Fitting an antibody Fv to the surface of TusC

The site on protein TusC from Yersinia pestis poses a problem of mixed chemistry. Its helices expose alanine, valine, leucine and tyrosine, while the adjoining loops carry acidic and basic side chains. An antibody must cover the nonpolar surface and also compensate the polar groups from which it strips water.

The target sequence is: MARKRIAFIFTQGPHGSSAGREGLDALLATSALSEDIGVFFISDGVLQLLPQQQPEKILARNYIATFGVLPLYDVENCYLCERSLQQRGLSKMADWILDVTVLSPADLRRELGTYDVVLTF

The starting Fv is: VH: QITLKESGPTLVKPTQTLTLTCTFSGFSLNTPGIRVSWIRQPPGKALEWLASINSSDRKKNNPSLKSRLTVTKDTSKNQVVLTMTNMDPVDTATYYCARLAVSEDFLGAFDIWGQGTLVTVSS VL: DIQMTQSPSSLSTSVGDRVTITCRASQDIYAFLAWYQQKPGKAPKLLIYAADNLHSGVASRFSGSGSGTDFTFTISSLQPEDVATYFCQQSKKYPLTFGQGTKLEIK

Predicted structure:
Amino acid sequence: MARKRIAFIFTQGPHGSSAGREGLDALLATSALSEDIGVFFISDGVLQLLPQQQPEKILARNYIATFGVLPLYDVENCYLCERSLQQRGLSKMADWILDVTVLSPADLRRELGTYDVVLTF
Amino acid sequence: QITLKESGPTLVKPTQTLTLTCTFSGFSLNTPGIRVSWIRQPPGKALEWLASINSSDRKKNNPSLKSRLTVTKDTSKNQVVLTMTNMDPVDTATYYCARLAVSEDFLGAFDIWGQGTLVTVSS
Amino acid sequence: DIQMTQSPSSLSTSVGDRVTITCRASQDIYAFLAWYQQKPGKAPKLLIYAADNLHSGVASRFSGSGSGTDFTFTISSLQPEDVATYFCQQSKKYPLTFGQGTKLEIK
Repeated sequence: MARKRIAFIFTQGPHGSSAGREGLDALLATSALSEDIGVFFISDGVLQLLPQQQPEKILARNYIATFGVLPLYDVENCYLCERSLQQRGLSKMADWILDVTVLSPADLRRELGTYDVVLTF
Repeated sequence: QITLKESGPTLVKPTQTLTLTCTFSGFSLNTPGIRVSWIRQPPGKALEWLASINSSDRKKNNPSLKSRLTVTKDTSKNQVVLTMTNMDPVDTATYYCARLAVSEDFLGAFDIWGQGTLVTVSS
Repeated sequence: DIQMTQSPSSLSTSVGDRVTITCRASQDIYAFLAWYQQKPGKAPKLLIYAADNLHSGVASRFSGSGSGTDFTFTISSLQPEDVATYFCQQSKKYPLTFGQGTKLEIK
């Protein structure tokens, strides 16, 4: 009966790893269970939300489209690490496929501390 | 066979509350990405999405009508109920119940529609 | 809110002709677009989902293309039973929004 708050952390980019795919599959399955979900993009994980990356065009397109469905699944708590963006030369005002909240590492840690279960991918 | 059917009054007076029931069969709300939705169409005008609800009571209402709309479900009866307060003649429309299918493939589309019910708001 | 604008609002053409209808989104919706057919007095019927995928049971003369903000719906060879109003709909963000429709008639 009590809702659990479940955090999904994405740390790897969309290319050369299946971790993003696996994490997204688990996230979408969990969304059916009346759980409150937070999604965190840290390190290379911030690359998961960039539209129109070209090096693996077919895979990147499908992958980006899949993250784009999160609002329709009522997954609205999505966060990007500000330092991870800075380290990769990315603007926090980039056109992300999702509406995201950009947080400092300290604020990310604080937000993450409000979750009961944390899964990293 | 998947079906949805709208039921409720066809004539409502201004300021009254409209209650419409969608009875569906042939699918379960428990599937991730499946939602039952209400959509209306004033005569000769565009479709307007009103509200959606899933198995977990997660609800979305059109913000232009947010304070007027309530959507609820009765899973044991396969029913979704729309309540809309303070009806006005501009709310005259055909009201549809439809299934919103959200998936990696569909990306959000209304794949099955009820026949619709015309609701007239008049003194 | 994402506004969807269709063009033309109506058109009249002959059986066998190619029909093209366009839909423009007020912001990037990627491929989050569906097309519907609505005959008078009937509910809409889904034709195309995810911009360019034909829904099950829909005739192959119907197709869709585009991404981003500009989308096209095509009937390759118009048939008498295709007289209807056609709508696009975006699913990128709530509120879900529809185009104003294109009424298709036969001369």

Residues are numbered sequentially along each chain, not by an antibody convention. Every structure and binding effect described here is predicted by computation, not measured. Each candidate is built on the running best, initially the starting Fv, and compared with it.

The first candidate combines heavy-chain P32L and S56N and is predicted to bind slightly better. Heavy-chain Pro32 rests against target Ala32, whereas the leucine reaches target Leu28 and Tyr73. Heavy-chain Asn56 keeps the hydrogen bond that serine makes to the backbone of target Ala32. Better nonpolar coverage is a plausible explanation, although neither replacement is tested alone. Both are carried forward.

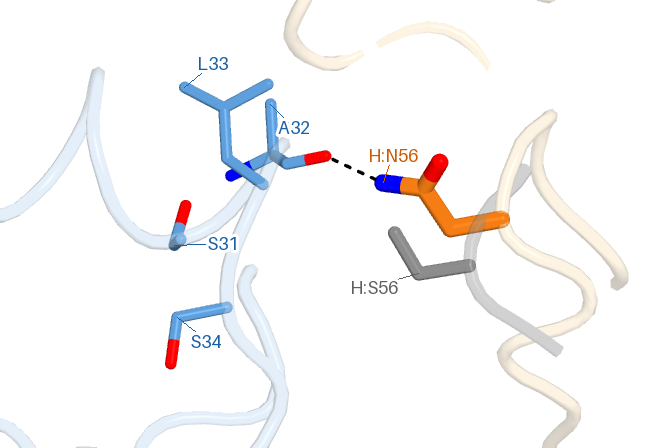
Heavy-chain S56N is shown with the old side chain in gray, the new one in orange, and target Ser31, Ala32, Leu33 and Ser34 in blue. These views use one predicted model apiece and draw its polar contacts as dashes; the description keeps to bonds found in a majority of the models.

Heavy-chain E104R with light-chain A31S and F32L ranks far lower. The complex cannot be modelled reliably, so only the old contacts offer clues. Heavy-chain Glu104 forms a salt bridge with target Arg21, which an arginine might repel despite the nearby target Asp25. Light-chain Phe32 covers target Gly68 and Val69, while light-chain Ala31 has no consistent partner. The charge reversal and the loss of the ring are both suspects, and the candidate is discarded.

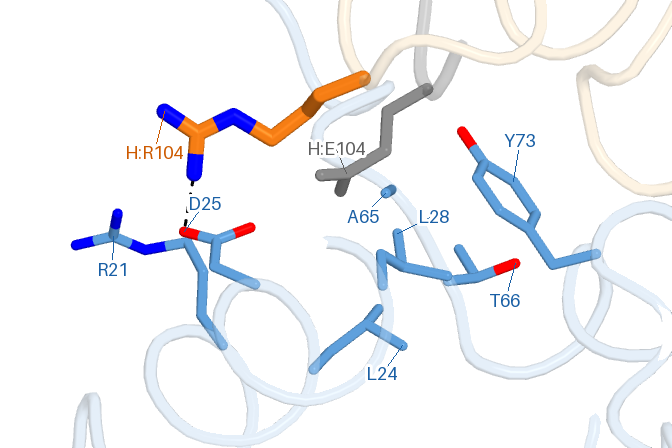
Heavy-chain E104R is shown among target residues including Arg21, Asp25 and Thr66.

Pairing heavy-chain K60R with light-chain F32Y is predicted to be neutral. The arginine bridges to target Asp74 as well as to Glu76, the lysine's partner. The tyrosine stays over target Gly68 and Val69, touches Leu59 and hydrogen-bonds to the backbone of Ala65. Losses elsewhere, including the salt bridge from light-chain Lys93 to target Asp99, may offset these additions. The running best is unchanged.

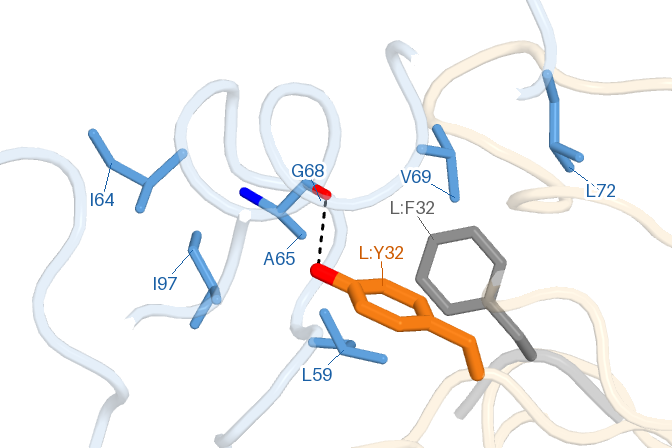
Light-chain F32Y is shown near target Leu59, Ala65, Gly68 and Val69.

With heavy-chain N54R alone, computed binding stays about level. The asparagine has no stable contact, but the longer arginine hydrogen-bonds to target Ser31 and the backbone of Tyr73, and pairs with Asp74. Meanwhile heavy-chain Arg35 loses its salt bridge to target Asp74, and heavy-chain Lys60 loses its bridge to target Glu76. The new interactions seem to be traded for existing ones, and the candidate is not kept.

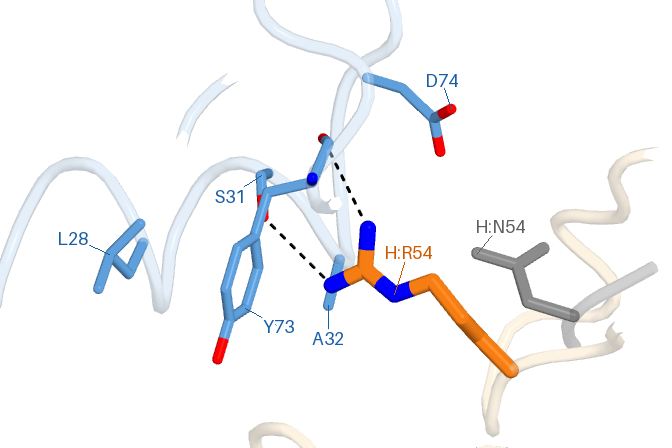
Heavy-chain N54R is shown with target Leu28, Ser31, Ala32, Tyr73 and Asp74.

The next candidate joins heavy-chain N54R and K60R with light-chain A31I, and the calculation slightly favors it. Heavy-chain Arg54 again engages target Ser31, Tyr73 and Asp74, and heavy-chain Arg35 again gives up Asp74. This time, however, heavy-chain Arg60 holds both target Asp74 and Glu76. Light-chain Ile31 only grazes target Ala65. The arginines may serve this acidic loop better together than apart, but a contribution from the isoleucine cannot be excluded. All three replacements enter the running best.

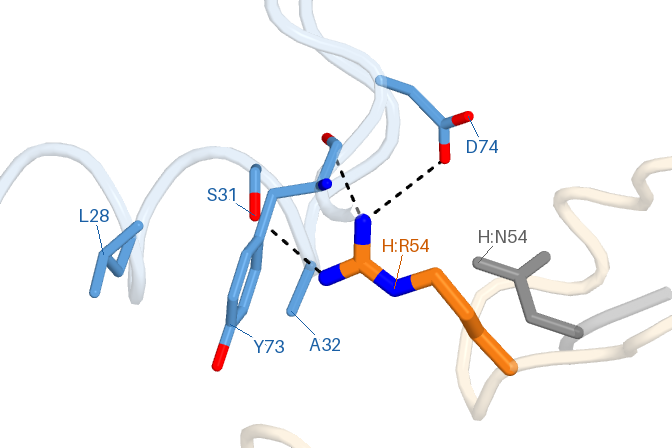
Heavy-chain N54R is shown in this candidate beside target Ser31, Tyr73 and Asp74.

Light-chain K92L is predicted to be deleterious. The lysine lies loosely against target Gly68, Pro71 and Ile97, and the leucine just as loosely against Gly68, Pro71 and Leu72. These faint contacts do not explain the result, though a positive charge may be useful near target Asp99. The lysine stays.

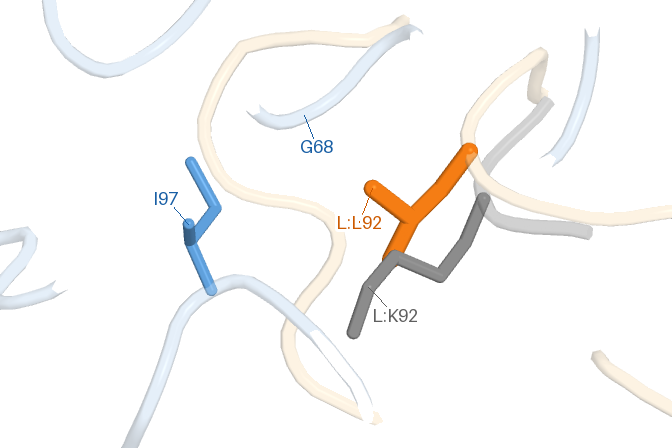
Light-chain K92L is shown with target Gly68 and Ile97.

Heavy-chain N56S and D105E together leave the ranking about where it is. Heavy-chain Asn56 now bonds to the backbone of target Ser31 and leans on Ala32, whereas serine only brushes Ala32 and Glu35. Neither acid at heavy-chain position 105 has a steady partner in this comparison. A new salt bridge from heavy-chain Arg58 to target Glu76 may compensate for what is lost. Neither replacement is adopted.

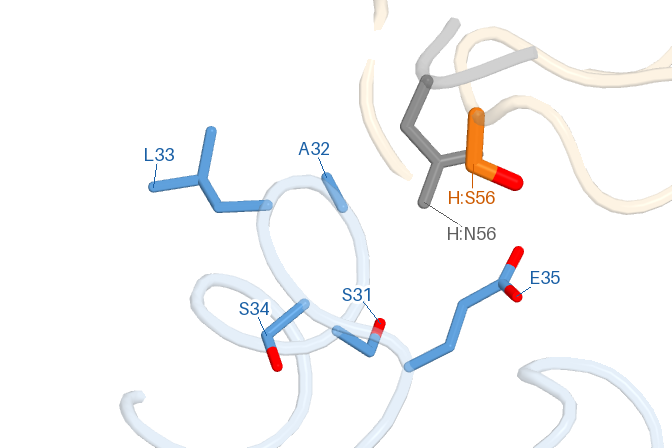
Heavy-chain N56S is shown along the target segment from Ser31 to Glu35.

When light-chain F32M is combined with light-chain K92N, computed binding goes down sharply. The phenylalanine spans target Ala65, Gly68, Val69 and Ile97, but methionine retains only Gly68 and Val69. The asparagine, like the lysine, makes marginal contact, and it lacks the charge. Farther away, heavy-chain Leu32 loses target Leu28 and Tyr73. A flat, rigid ring probably suits the shallow surface at a helical glycine better than a flexible chain does, although the two replacements cannot be separated here. Both are dropped.

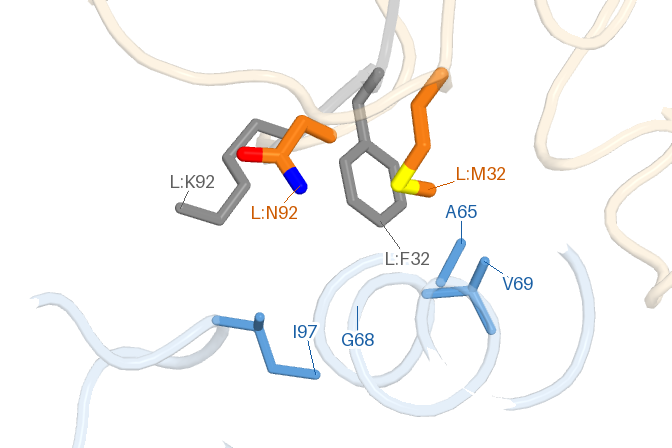
Light-chain F32M and K92N are shown with target Ala65, Gly68, Val69 and Ile97.

The single replacement heavy-chain E104Q is disfavored by the calculation. Glutamine has nearly the shape of glutamate but no charge. It touches target Arg21, Leu24 and Ala65 and hydrogen-bonds to Asp25, yet it cannot form the salt bridge with Arg21. Heavy-chain Leu32 and Arg54 also lose their hold on target Tyr73. The ion pair appears to be worth more than the new neutral contacts, which agrees with the earlier candidate containing E104R. Glutamate is retained.

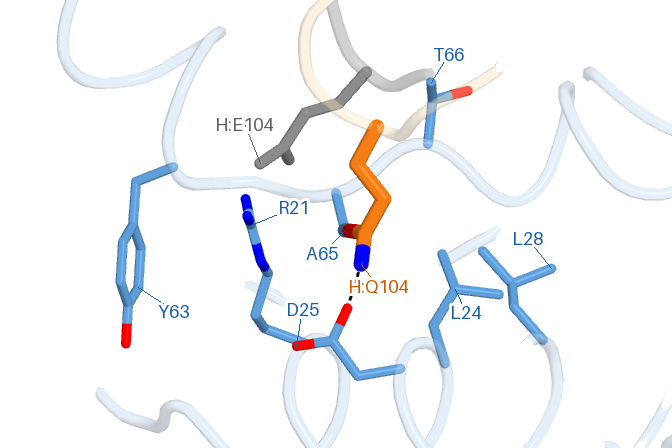
Heavy-chain E104Q is shown near target Arg21, Leu24, Asp25 and Ala65.

Light-chain F32Y, now made alone, is predicted to be beneficial. The ring no longer meets target Ile97 but still covers Ala65, Gly68 and Val69, and the tyrosine adds hydrogen bonds to the backbone of Ala65 and Gly68. Light-chain Lys92 also gains a salt bridge with target Asp99. The hydroxyl probably anchors a ring that already fits the helix. The same replacement belongs to a neutral pair in an earlier background, so its value may depend on context. It joins the running best.

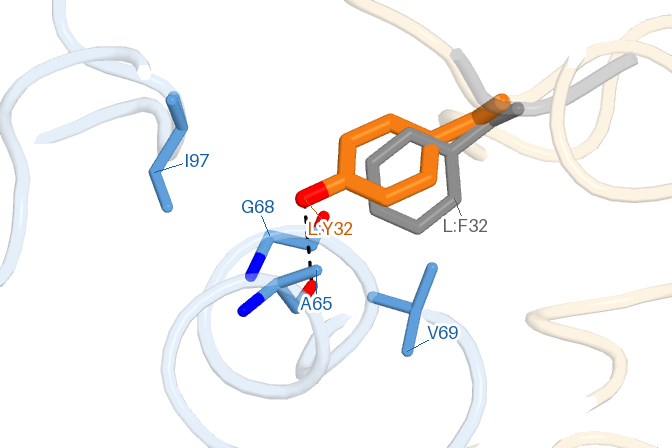
Light-chain F32Y is shown with target Ala65, Gly68, Val69 and Ile97.

A candidate carrying heavy-chain R58A and light-chain Y30N is predicted to bind worse. Alanine removes a possible repulsion from target Arg3, but also the salt bridge to Asp36 and the hydrogen bond to the backbone of Glu35. Light-chain Tyr30 lies against target Pro51 and Ile97 and bonds to the backbone of Gln52, all of which asparagine scarcely reaches. Either shortening could account for the decline, and both original residues remain.

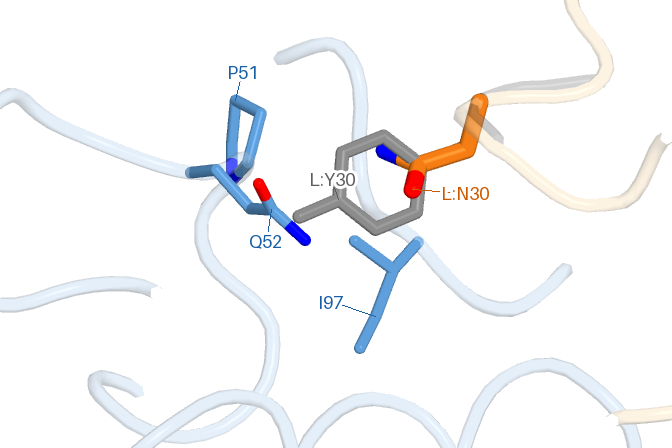
Light-chain Y30N is shown with target Pro51, Gln52 and Ile97.

Heavy-chain L32I and D105E, together with light-chain Y32F, give a candidate that ranks lower. Isoleucine keeps target Leu28 and Ala29 but misses Tyr73. In the running best, heavy-chain Asp105 now pairs with target Arg61, and glutamate exchanges that bridge for a glancing contact with Asn62. Phenylalanine gives up the tyrosine's backbone hydrogen bonds. Because this reverses a replacement favored on its own, it probably explains at least part of the loss. None of the three is kept.

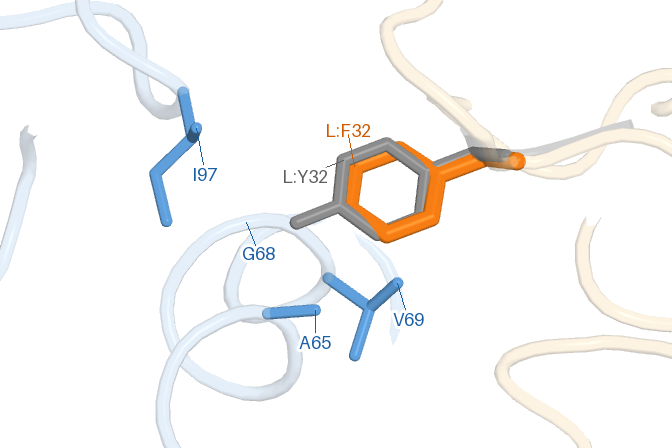
Light-chain Y32F is shown beside target Ala65, Gly68, Val69 and Ile97.

With heavy-chain R35G, N56S and L107Y, computed binding goes down. Glycine abandons the arginine's hydrogen bond to the backbone of target Leu72 and its contact with Tyr73. Serine touches target Ala32 and Ser34 but lacks the bond to the Ser31 backbone, while tyrosine covers target Ala65 and Val69 as leucine does. Heavy-chain Val102 also loses its backbone hydrogen bond to target Tyr73. Removing the arginine is a plausible cause, though it is not isolated. The running best stands.

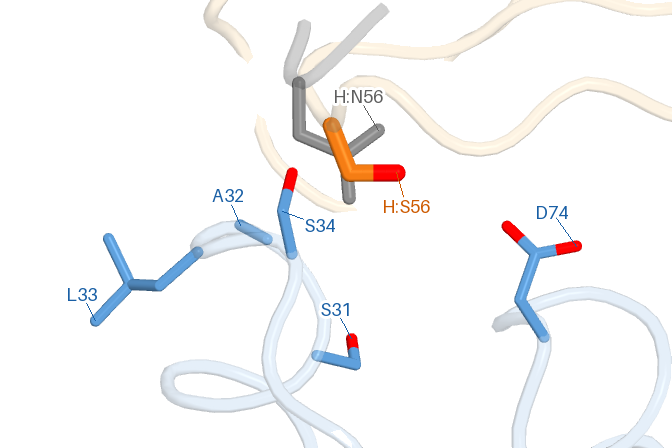
Heavy-chain N56S is shown with target Ser31, Ala32, Leu33, Ser34 and Asp74.

Light-chain Y32I is predicted to be deleterious. Isoleucine still meets target Gly68 and Val69, but it loses Ala65 and the backbone hydrogen bonds, and heavy-chain Val102 and Leu107 lose contact with target Val69. Nonpolar character alone therefore seems insufficient here, consistent with the candidates carrying leucine or methionine at this position. Tyrosine is retained.

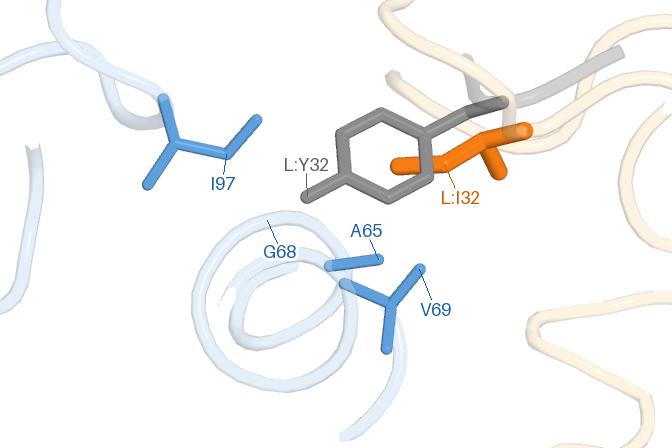
Light-chain Y32I is shown against target Ala65, Gly68, Val69 and Ile97.

The best design overall carries heavy-chain P32L, N54R, S56N and K60R with light-chain A31I and F32Y. It ranks far higher than the starting Fv, and its interface is predicted with confidence.

Its sequence is: VH: QITLKESGPTLVKPTQTLTLTCTFSGFSLNTLGIRVSWIRQPPGKALEWLASIRSNDRKRNNPSLKSRLTVTKDTSKNQVVLTMTNMDPVDTATYYCARLAVSEDFLGAFDIWGQGTLVTVSS VL: DIQMTQSPSSLSTSVGDRVTITCRASQDIYIYLAWYQQKPGKAPKLLIYAADNLHSGVASRFSGSGSGTDFTFTISSLQPEDVATYFCQQSKKYPLTFGQGTKLEIK

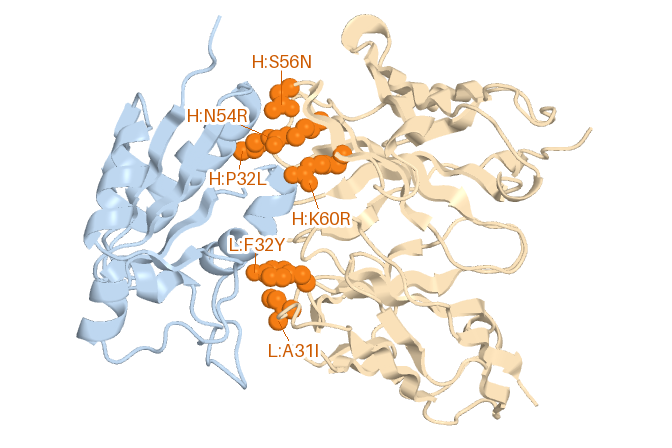
The whole final complex is shown with the target in pale blue, the binder in pale orange, and the side chains that differ from the start as orange spheres.

Against this target, the predictions favor nonpolar coverage of the helices, secured by hydrogen bonds to the backbone. The clearest preference is for tyrosine at light-chain position 32, over target Ala65, Gly68 and Val69. Heavy-chain Leu32, Val102 and Leu107 and light-chain Tyr94 extend the coverage from target Ala65 to Tyr73 and across to Leu28, while light-chain Tyr30 covers target Pro51 and Ile97. These supporting positions are not tested individually.

Around that surface, the predictions favor complementary charges: glutamate at heavy-chain position 104 for target Arg21, and lysine at light-chain position 92 near target Asp99. With less direct support, they favor arginines at heavy-chain positions 54, 58 and 60 for target Asp36, Asp74 and Glu76, heavy-chain Arg35 for the backbone of target Leu72, and heavy-chain Asp105 for target Arg61. They argue against aliphatic side chains at light-chain position 32, against removing the charge of heavy-chain Glu104 or light-chain Lys92, and against combinations that shorten heavy-chain Arg35, heavy-chain Arg58 or light-chain Tyr30. An added contact need not raise computed binding when it displaces one that the design already makes.